A nanobody against a spore coat protein U domain

The surface covered by this nanobody was a stretch of β-strands and adjoining loops on a spore coat protein U domain-containing protein from Pseudomonadota. It offered valines and tyrosines among small polar side chains, and the binder met it mainly with its CDR3 loop. All structures and binding outcomes here were predicted by computation, and none was measured.

Target sequence: MHARKSLLALLTTAALSAAGAAHAGPPVAITIKNLGTADAAYSIVGSNETSTYANATPKPAASVPPGATNTYSVQSTISPDVNYAVVRYKIGNKTCVFNTNYVNGYTSGGIKVPSWNKSYTASGGATCTATITSTNISTHAWAVEFTIK

Starting nanobody: QVQLVETGGGLVQTGGSLRLSCKASGRTSSIYAVGWFRQAPGKERDFVAKINWSGGSTTYADSVKGRFTISRDNASNMVYLLMNNLKPEDTAVYYCAAKLKFLQPFSGLQLWVYWGQGTQVTVSS

Predicted complex (target, then binder):
Amino acid sequence: MHARKSLLALLTTAALSAAGAAHAGPPVAITIKNLGTADAAYSIVGSNETSTYANATPKPAASVPPGATNTYSVQSTISPDVNYAVVRYKIGNKTCVFNTNYVNGYTSGGIKVPSWNKSYTASGGATCTATITSTNISTHAWAVEFTIK
Amino acid sequence: QVQLVETGGGLVQTGGSLRLSCKASGRTSSIYAVGWFRQAPGKERDFVAKINWSGGSTTYADSVKGRFTISRDNASNMVYLLMNNLKPEDTAVYYCAAKLKFLQPFSGLQLWVYWGQGTQVTVSS
């Protein structure tokens, strides 16, 4: 019983881990900080936001109180050369839509070069910031801080 | 995961025409645009044309405007490059590539994350 259970667990874990690693991109650690005076609500509108939620661990909190933060990791299984997150936060009508991604793509010189990108779209009078706070040169994992006010 | 496969390359005389095809498969709903690029021997890879997956908006490099037409068949996920009035300078390996929806606000060759194997076009004088 002990030997059979251990052998099956090891073989299953190794196979699943190898397959998942072959398709997974590097993870992004996201910290959202609410700099406003009312709760910031997490919401999902488009297909990229839907995919981000599916790929997030833990899931983003539905609400972030004033002055609070929420941290989660997003990792896609599209390809080892790609990961992204698109997340939407609202304080009343104030809306920030954040986009961060990693792409390991070809330059015109024919070599693959990693890049990390961030952007936001602000509406309803929101003040949004997006900052890449770290990148790991070995794993290509990265971290971002998003703020809404 | 998107796979792209080019067909339709070949040898053609100056002034001739060729139509390249690019079959997209897999998670094609993630595509923002498909583009054609080309690389001549000893040269860097150059943009030729692109078509947006939604709405079908097209963009062309100046060197091919009026001679090349990019089009798409929504039902089959085929993208075509019709090349008319071909010149020796059009000789290259032609690649189709896909840009994903989440990359729309960013620019640069490196953001075209899926590529086909390429198809050779040779224009003889």

Residues are numbered sequentially along each chain, not by an antibody scheme. The starting nanobody was the first lead, and every step mutated the current lead.

Step 1. L111F+V113M changed two CDR3 residues that lay against target Val103 and Val82, respectively. The variant outperformed the starting design in silico and became the current lead. Phe111 now reached target Asn117, while Met113 took over the contact with Val103. The larger pair may have covered the strands more fully.

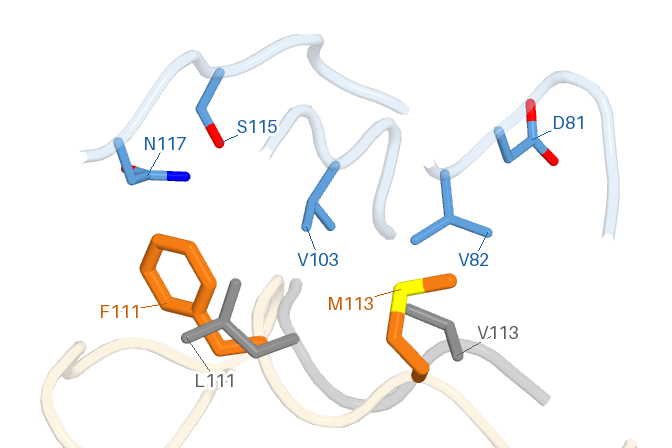
L111F+V113M near target Val82, Val103 and Asn117, with old side chains gray, new ones orange and target residues blue. Only one of the repeated predictions is pictured each time, with dashes for its possible hydrogen bonds; some don't hold up in repeat predictions, and the text doesn't count them.

Step 2. F102L+F106K replaced two CDR3 aromatics. Phe102 had touched target Val82, Tyr84 and Asn101, with a backbone hydrogen bond to Asn99; Phe106 had covered target Asn99, Asn117, Lys118 and Ser119. The modelled interaction got much weaker, and no reliable binding geometry emerged. Exchanging a broad ring for a positive charge beside target Lys118 was a plausible cause.

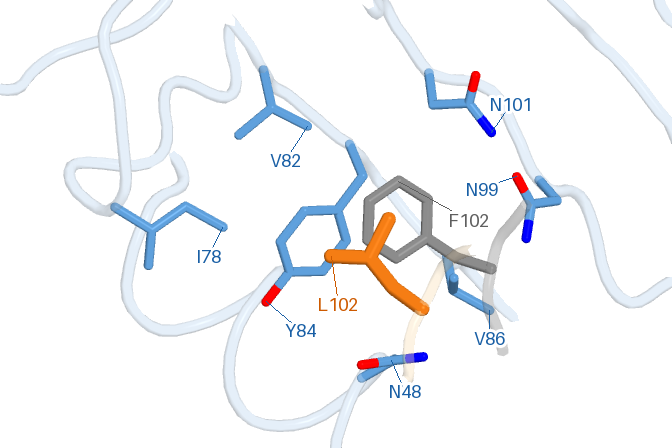
F102L beside target Val82, Tyr84 and Asn101.

Step 3. L103W+L109N+F111S altered CDR3 residues resting on target Val103, on Thr107 and Ser108, and on Asn117, respectively. The variant underperformed badly in silico and could not be placed with confidence. Added bulk at one site and lost nonpolar surface at two others could each have contributed.

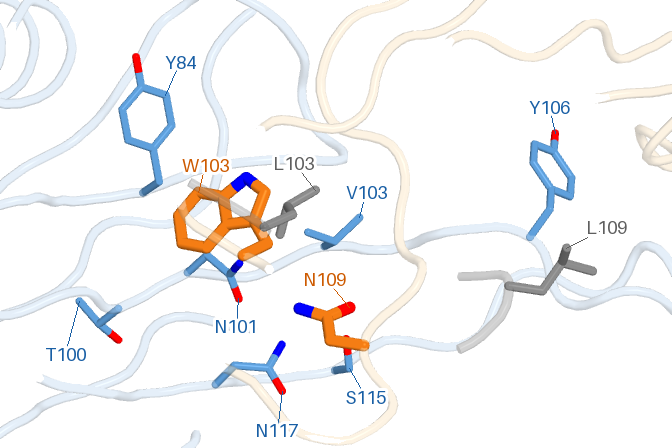
L103W+L109N with target Asn101, Val103 and Tyr106.

Step 4. F102T+F106S removed the rings over the target's Tyr84 and Asn117 regions. This was expected to hurt greatly. The binder shifted, with Thr102 retaining only target Tyr84 and Ser106 just grazing Asn101. Two short polar side chains probably left too much surface uncovered.

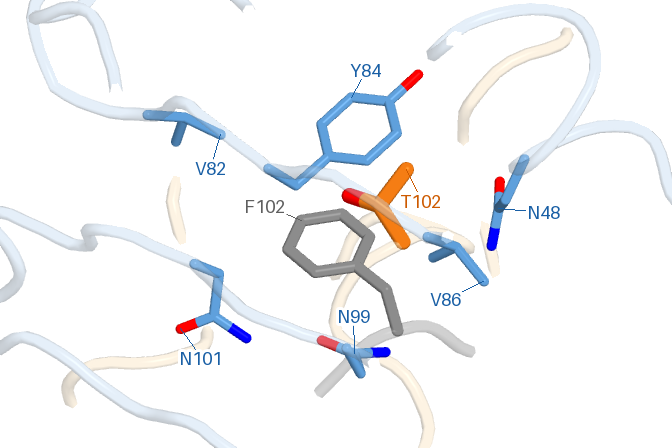
F102T near target Val82 and Tyr84.

Step 5. P105K+F111A changed a CDR3 proline that skimmed target Asn99 and Ser119, along with the ring on Asn117. Predicted binding weakened sharply, leaving the arrangement of the complex uncertain. Alanine could hardly replace the ring's surface, and lysine may also have disturbed the loop.

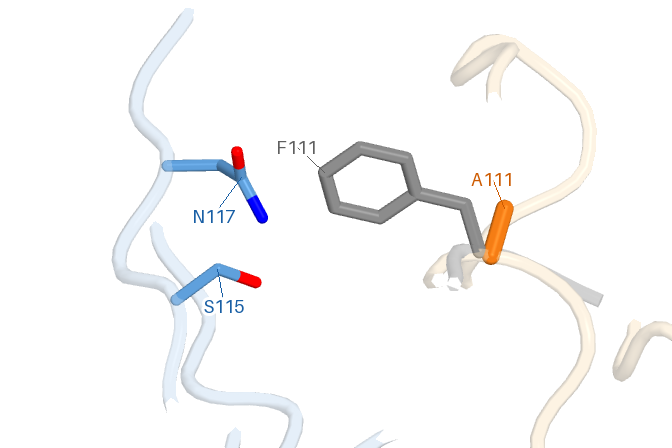
F111A opposite target Ser115 and Asn117.

Step 6. F106W+L109E exchanged the ring spanning target Asn99 to Ser119 and the leucine against Thr107 and Ser108. The modelled interaction was essentially unchanged, and the lead was kept. Trp106 preserved the old contacts and added target Asn101, while Glu109 hydrogen-bonded to the Ser108 backbone. These gains may have been offset by binder Phe102 losing its Asn101 contact and its hydrogen bond to Asn99.

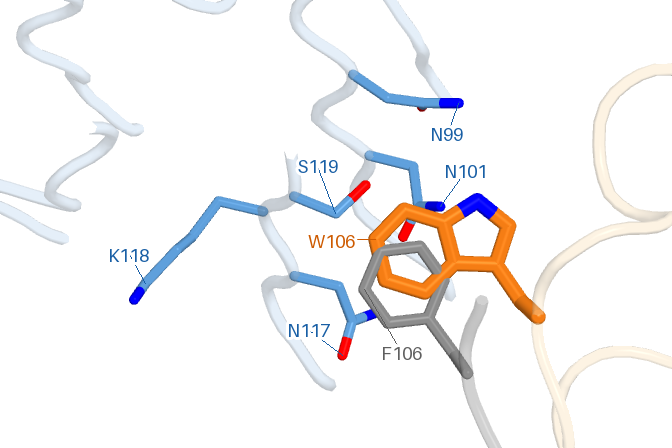
F106W among target Asn99, Asn101, Asn117, Lys118 and Ser119.

Step 7. F106R+Y114P replaced the same ring and a CDR3 tyrosine that only brushed target Ile78. In silico, the variant fell far below the current lead and found no dependable placement. Arginine may have been unwelcome near target Lys118, or proline may have distorted the base of the loop.

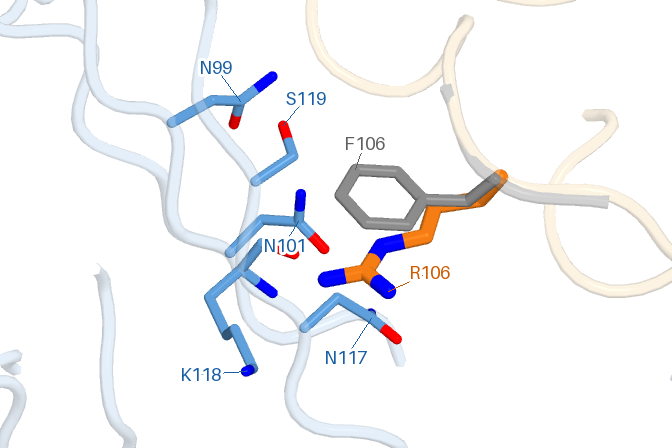
F106R, with the variant laid onto the earlier design's pose, near target Asn117 and Lys118.

Step 8. K101E+F106Y reversed a CDR3 charge in marginal contact with target Asn48 and added a hydroxyl to the ring over Asn117 and its neighbours. The modelled interaction became far weaker. Glu101 still grazed Asn48, but Tyr106 held only Asn117. The hydroxyl may have unseated the ring, although the charge reversal could not be excluded.

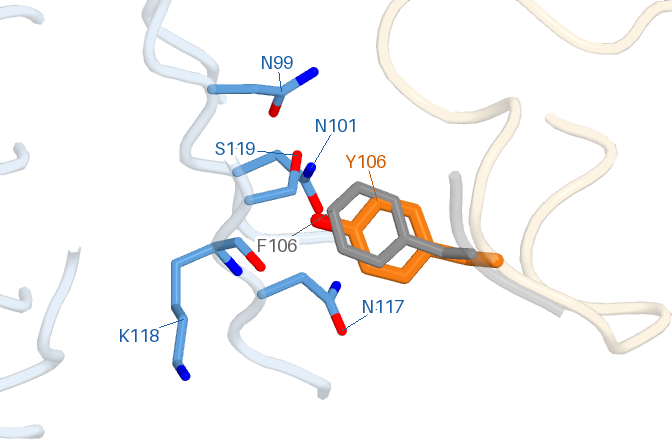
F106Y with target Asn99, Asn117 and Ser119.

Step 9. L103Y+L109S changed the leucines lying on target Val103 and on Thr107 and Ser108. The pair was expected to hurt severely, and no trustworthy complex was obtained. As in step 3, a large aromatic at 103 came with a polar residue at 109, so their effects could not be separated.

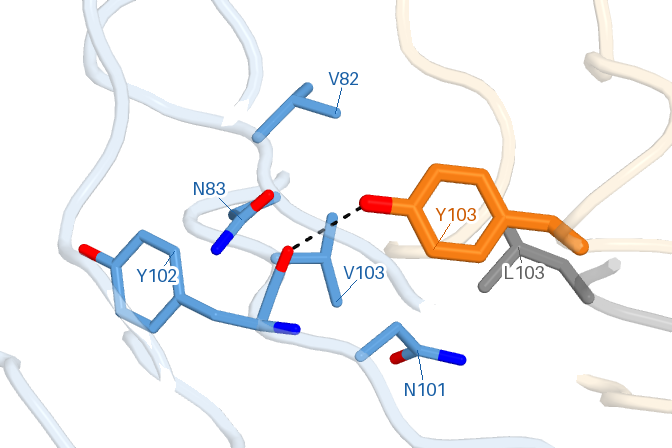
L103Y near target Asn101 and Val103.

Step 10. F102Q+F106H+Q110I replaced the rings on target Tyr84 and Asn117, plus a CDR3 glutamine that touched target Gly105 and made a backbone-to-backbone hydrogen bond with Tyr106. The variant greatly underperformed in silico. The binder moved, and none of the new residues kept a lasting contact. The two more polar replacements probably anchored the loop poorly.

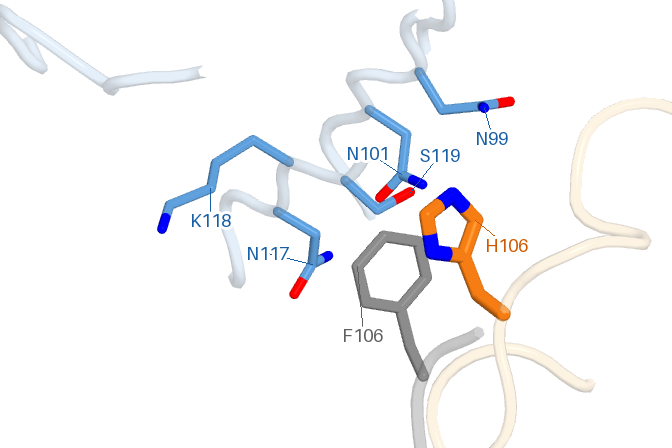
F106H beside target Asn99, Asn117 and Lys118.

Step 11. L103N+F106W+F111R altered the residues on target Val103, the Asn99 to Ser119 patch, and Asn117. Modelled binding got much weaker, without a well-defined geometry. Because Trp106 had been tolerated in step 6, the polar replacements at 103 and 111 were the likelier causes.

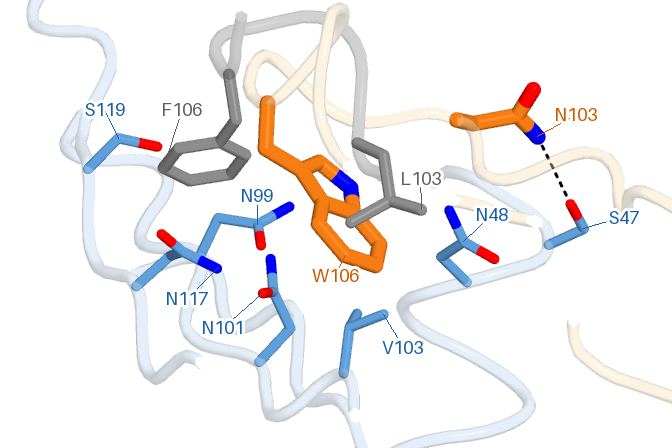
F106W+L103N near target Asn101, Val103 and Asn117.

Step 12. L109F+F111I put a ring at the position touching target Thr107 and Ser108 and removed the one on Asn117. A large loss in predicted binding followed. The binder shifted: Phe109 lay on target Tyr106 and Thr107, Ile111 scarcely reached Val103, and binder residues 102 and 110 lost their backbone hydrogen bonds. Shape evidently mattered as well as hydrophobicity.

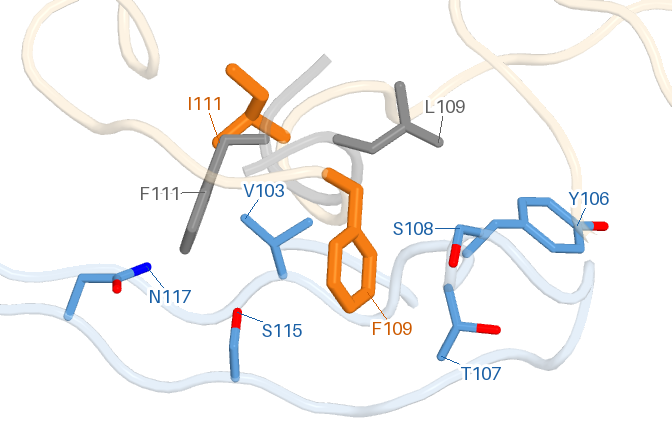
L109F+F111I with target Val103, Tyr106, Thr107 and Asn117.

Step 13. F102N+P105A changed the ring against target Val82, Tyr84 and Asn101 and the proline near Asn99 and Ser119. The variant underperformed the current lead in silico. Asn102 kept only Tyr84, and Ala105 hardly met Asn99. Binder Leu103 and Phe106 picked up contacts, which may have limited the cost of the lost nonpolar surface.

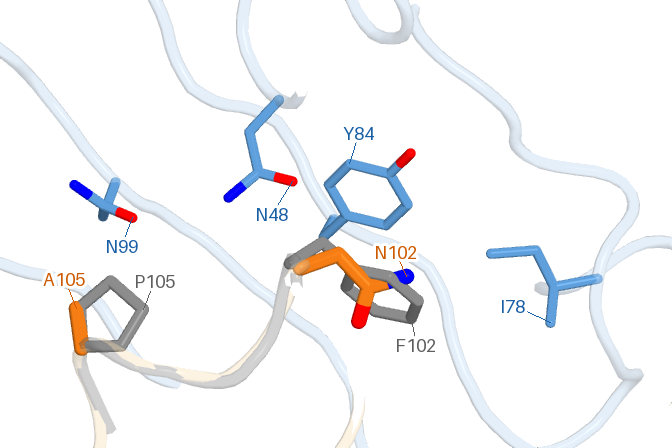
F102N+P105A near target Tyr84 and Asn99, with the old binder laid onto the new pose.

Step 14. F102I+P105V again replaced the ring on target Tyr84 and the proline skimming Asn99. The modelled interaction got stronger, and this variant became the current lead. Ile102 rested on Tyr84, Val105 made firm contact with Asn99, and binder Lys101 gained a backbone hydrogen bond to target Asn48. Comparison with step 13 suggested that branched nonpolar side chains suited this pair of sites.

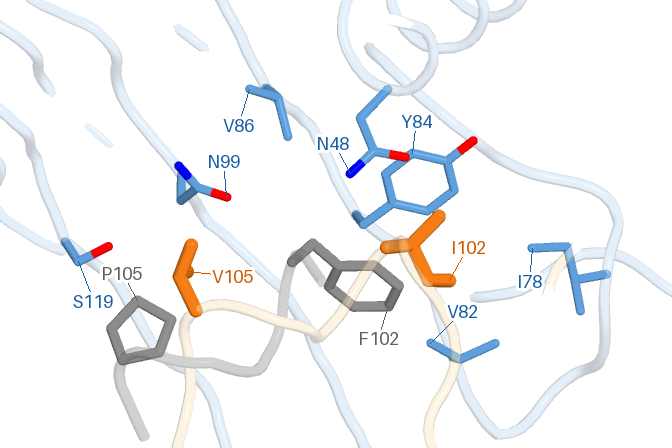
F102I+P105V with target Asn48, Tyr84 and Asn99.

Step 15. K101F+F106N+M113V changed the lysine bonded to target Asn48, the ring spanning Asn99 to Ser119, and the methionine now on Asp81 and Val103. The combination was expected to hurt. Phe101 kept the backbone bond and Val113 touched target Val82, but Asn106 made only a hydrogen bond to Asn101. That bond probably could not repay the ring's broad coverage.

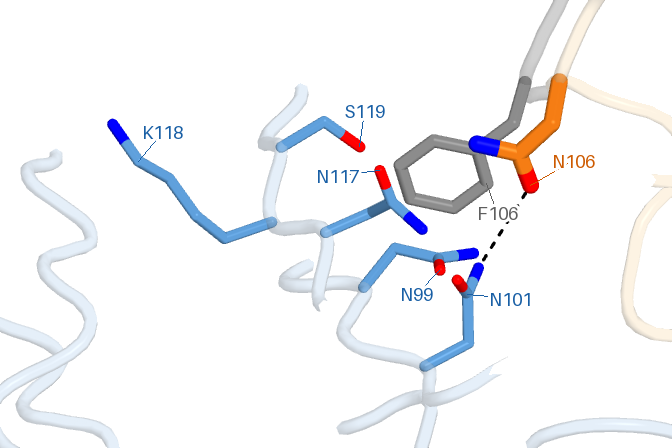
F106N near target Asn101 and Asn117.

Step 16. I102N+L103S+L109H replaced aliphatic residues lying on target Tyr84, on Asn101 and Val103, and on Thr107 and Ser108. The modelled interaction weakened drastically, and the binder's position became uncertain. Polar groups likely made poor partners for the target's ring and valine surfaces.

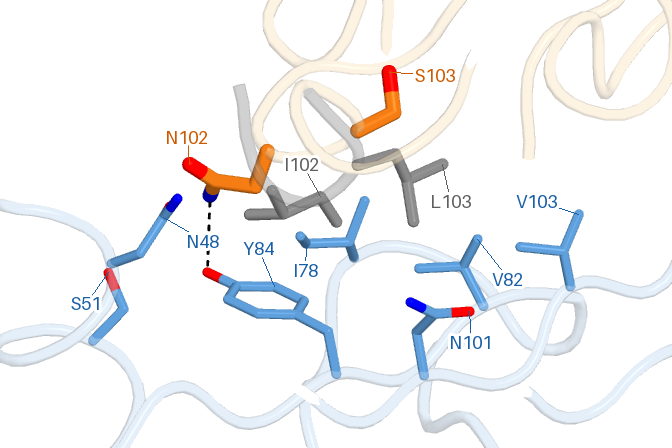
I102N+L103S beside target Val82, Tyr84 and Val103.

Step 17. G55S+Q104M+L109V altered a CDR2 glycine and a CDR3 glutamine, neither in regular contact with the target, and the leucine on target Thr107 and Ser108. The variant outperformed the current lead in silico and replaced it. Ser55 stayed clear of the target, Met104 grazed Asn48, and Val109 kept the leucine's partners. Binder Met113 traded target Val103 for Val82. These small changes did not explain the gain.

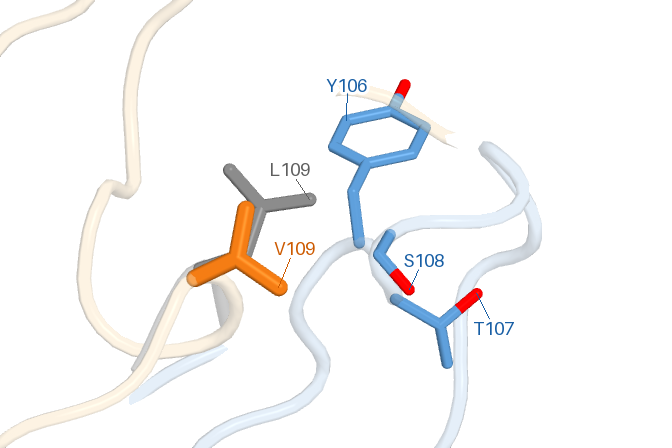
L109V with target Tyr106, Thr107 and Ser108.

The step 17 design was the best overall, carrying the mutations of steps 1, 14 and 17. It far outperformed the starting nanobody in silico, and its interface was predicted with confidence.

Final nanobody: QVQLVETGGGLVQTGGSLRLSCKASGRTSSIYAVGWFRQAPGKERDFVAKINWSSGSTTYADSVKGRFTISRDNASNMVYLLMNNLKPEDTAVYYCAAKLKILMVFSGVQFWMYWGQGTQVTVSS

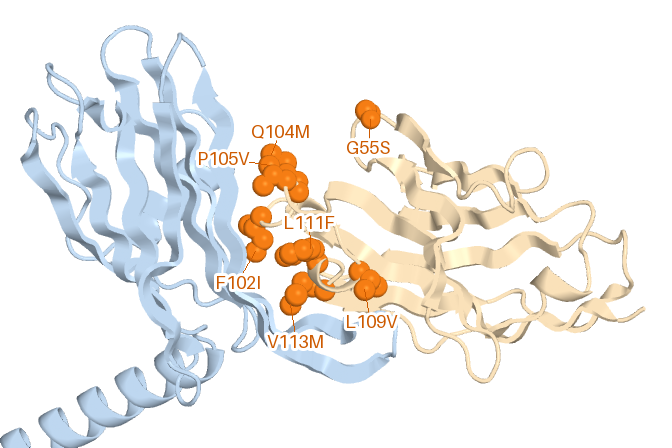
The final complex, with the target pale blue, the binder pale orange and the changed side chains as orange spheres.

The predictions favored a largely nonpolar CDR3 spread over the target's strands. Binder position 106 suited phenylalanine, covering target Asn99, Asn101, Asn117, Lys118 and Ser119; tryptophan was tolerated in one combination. The other preferred side chains were isoleucine at 102 on target Val82 and Tyr84, leucine at 103 on Asn101 and Val103, valine at 105 on Asn99, phenylalanine at 111 on Val103 and Asn117, and methionine at 113 on Asp81 and Val82. Position 109, against target Thr107 and Ser108, was more permissive, accepting valine, leucine or glutamate.

Hydrogen bonds completed the modelled interface, including binder Gln110 to the target Tyr106 backbone, Lys101 to target Asn48, and framework Glu44 and Arg45 to target Ser108. The predictions disfavored variants with polar or charged residues at 102, 103, 106 or 111, large rings at 103 or 109, or a shortened side chain at 111. Since every step combined mutations, these preferences remained inferences from the pattern as a whole.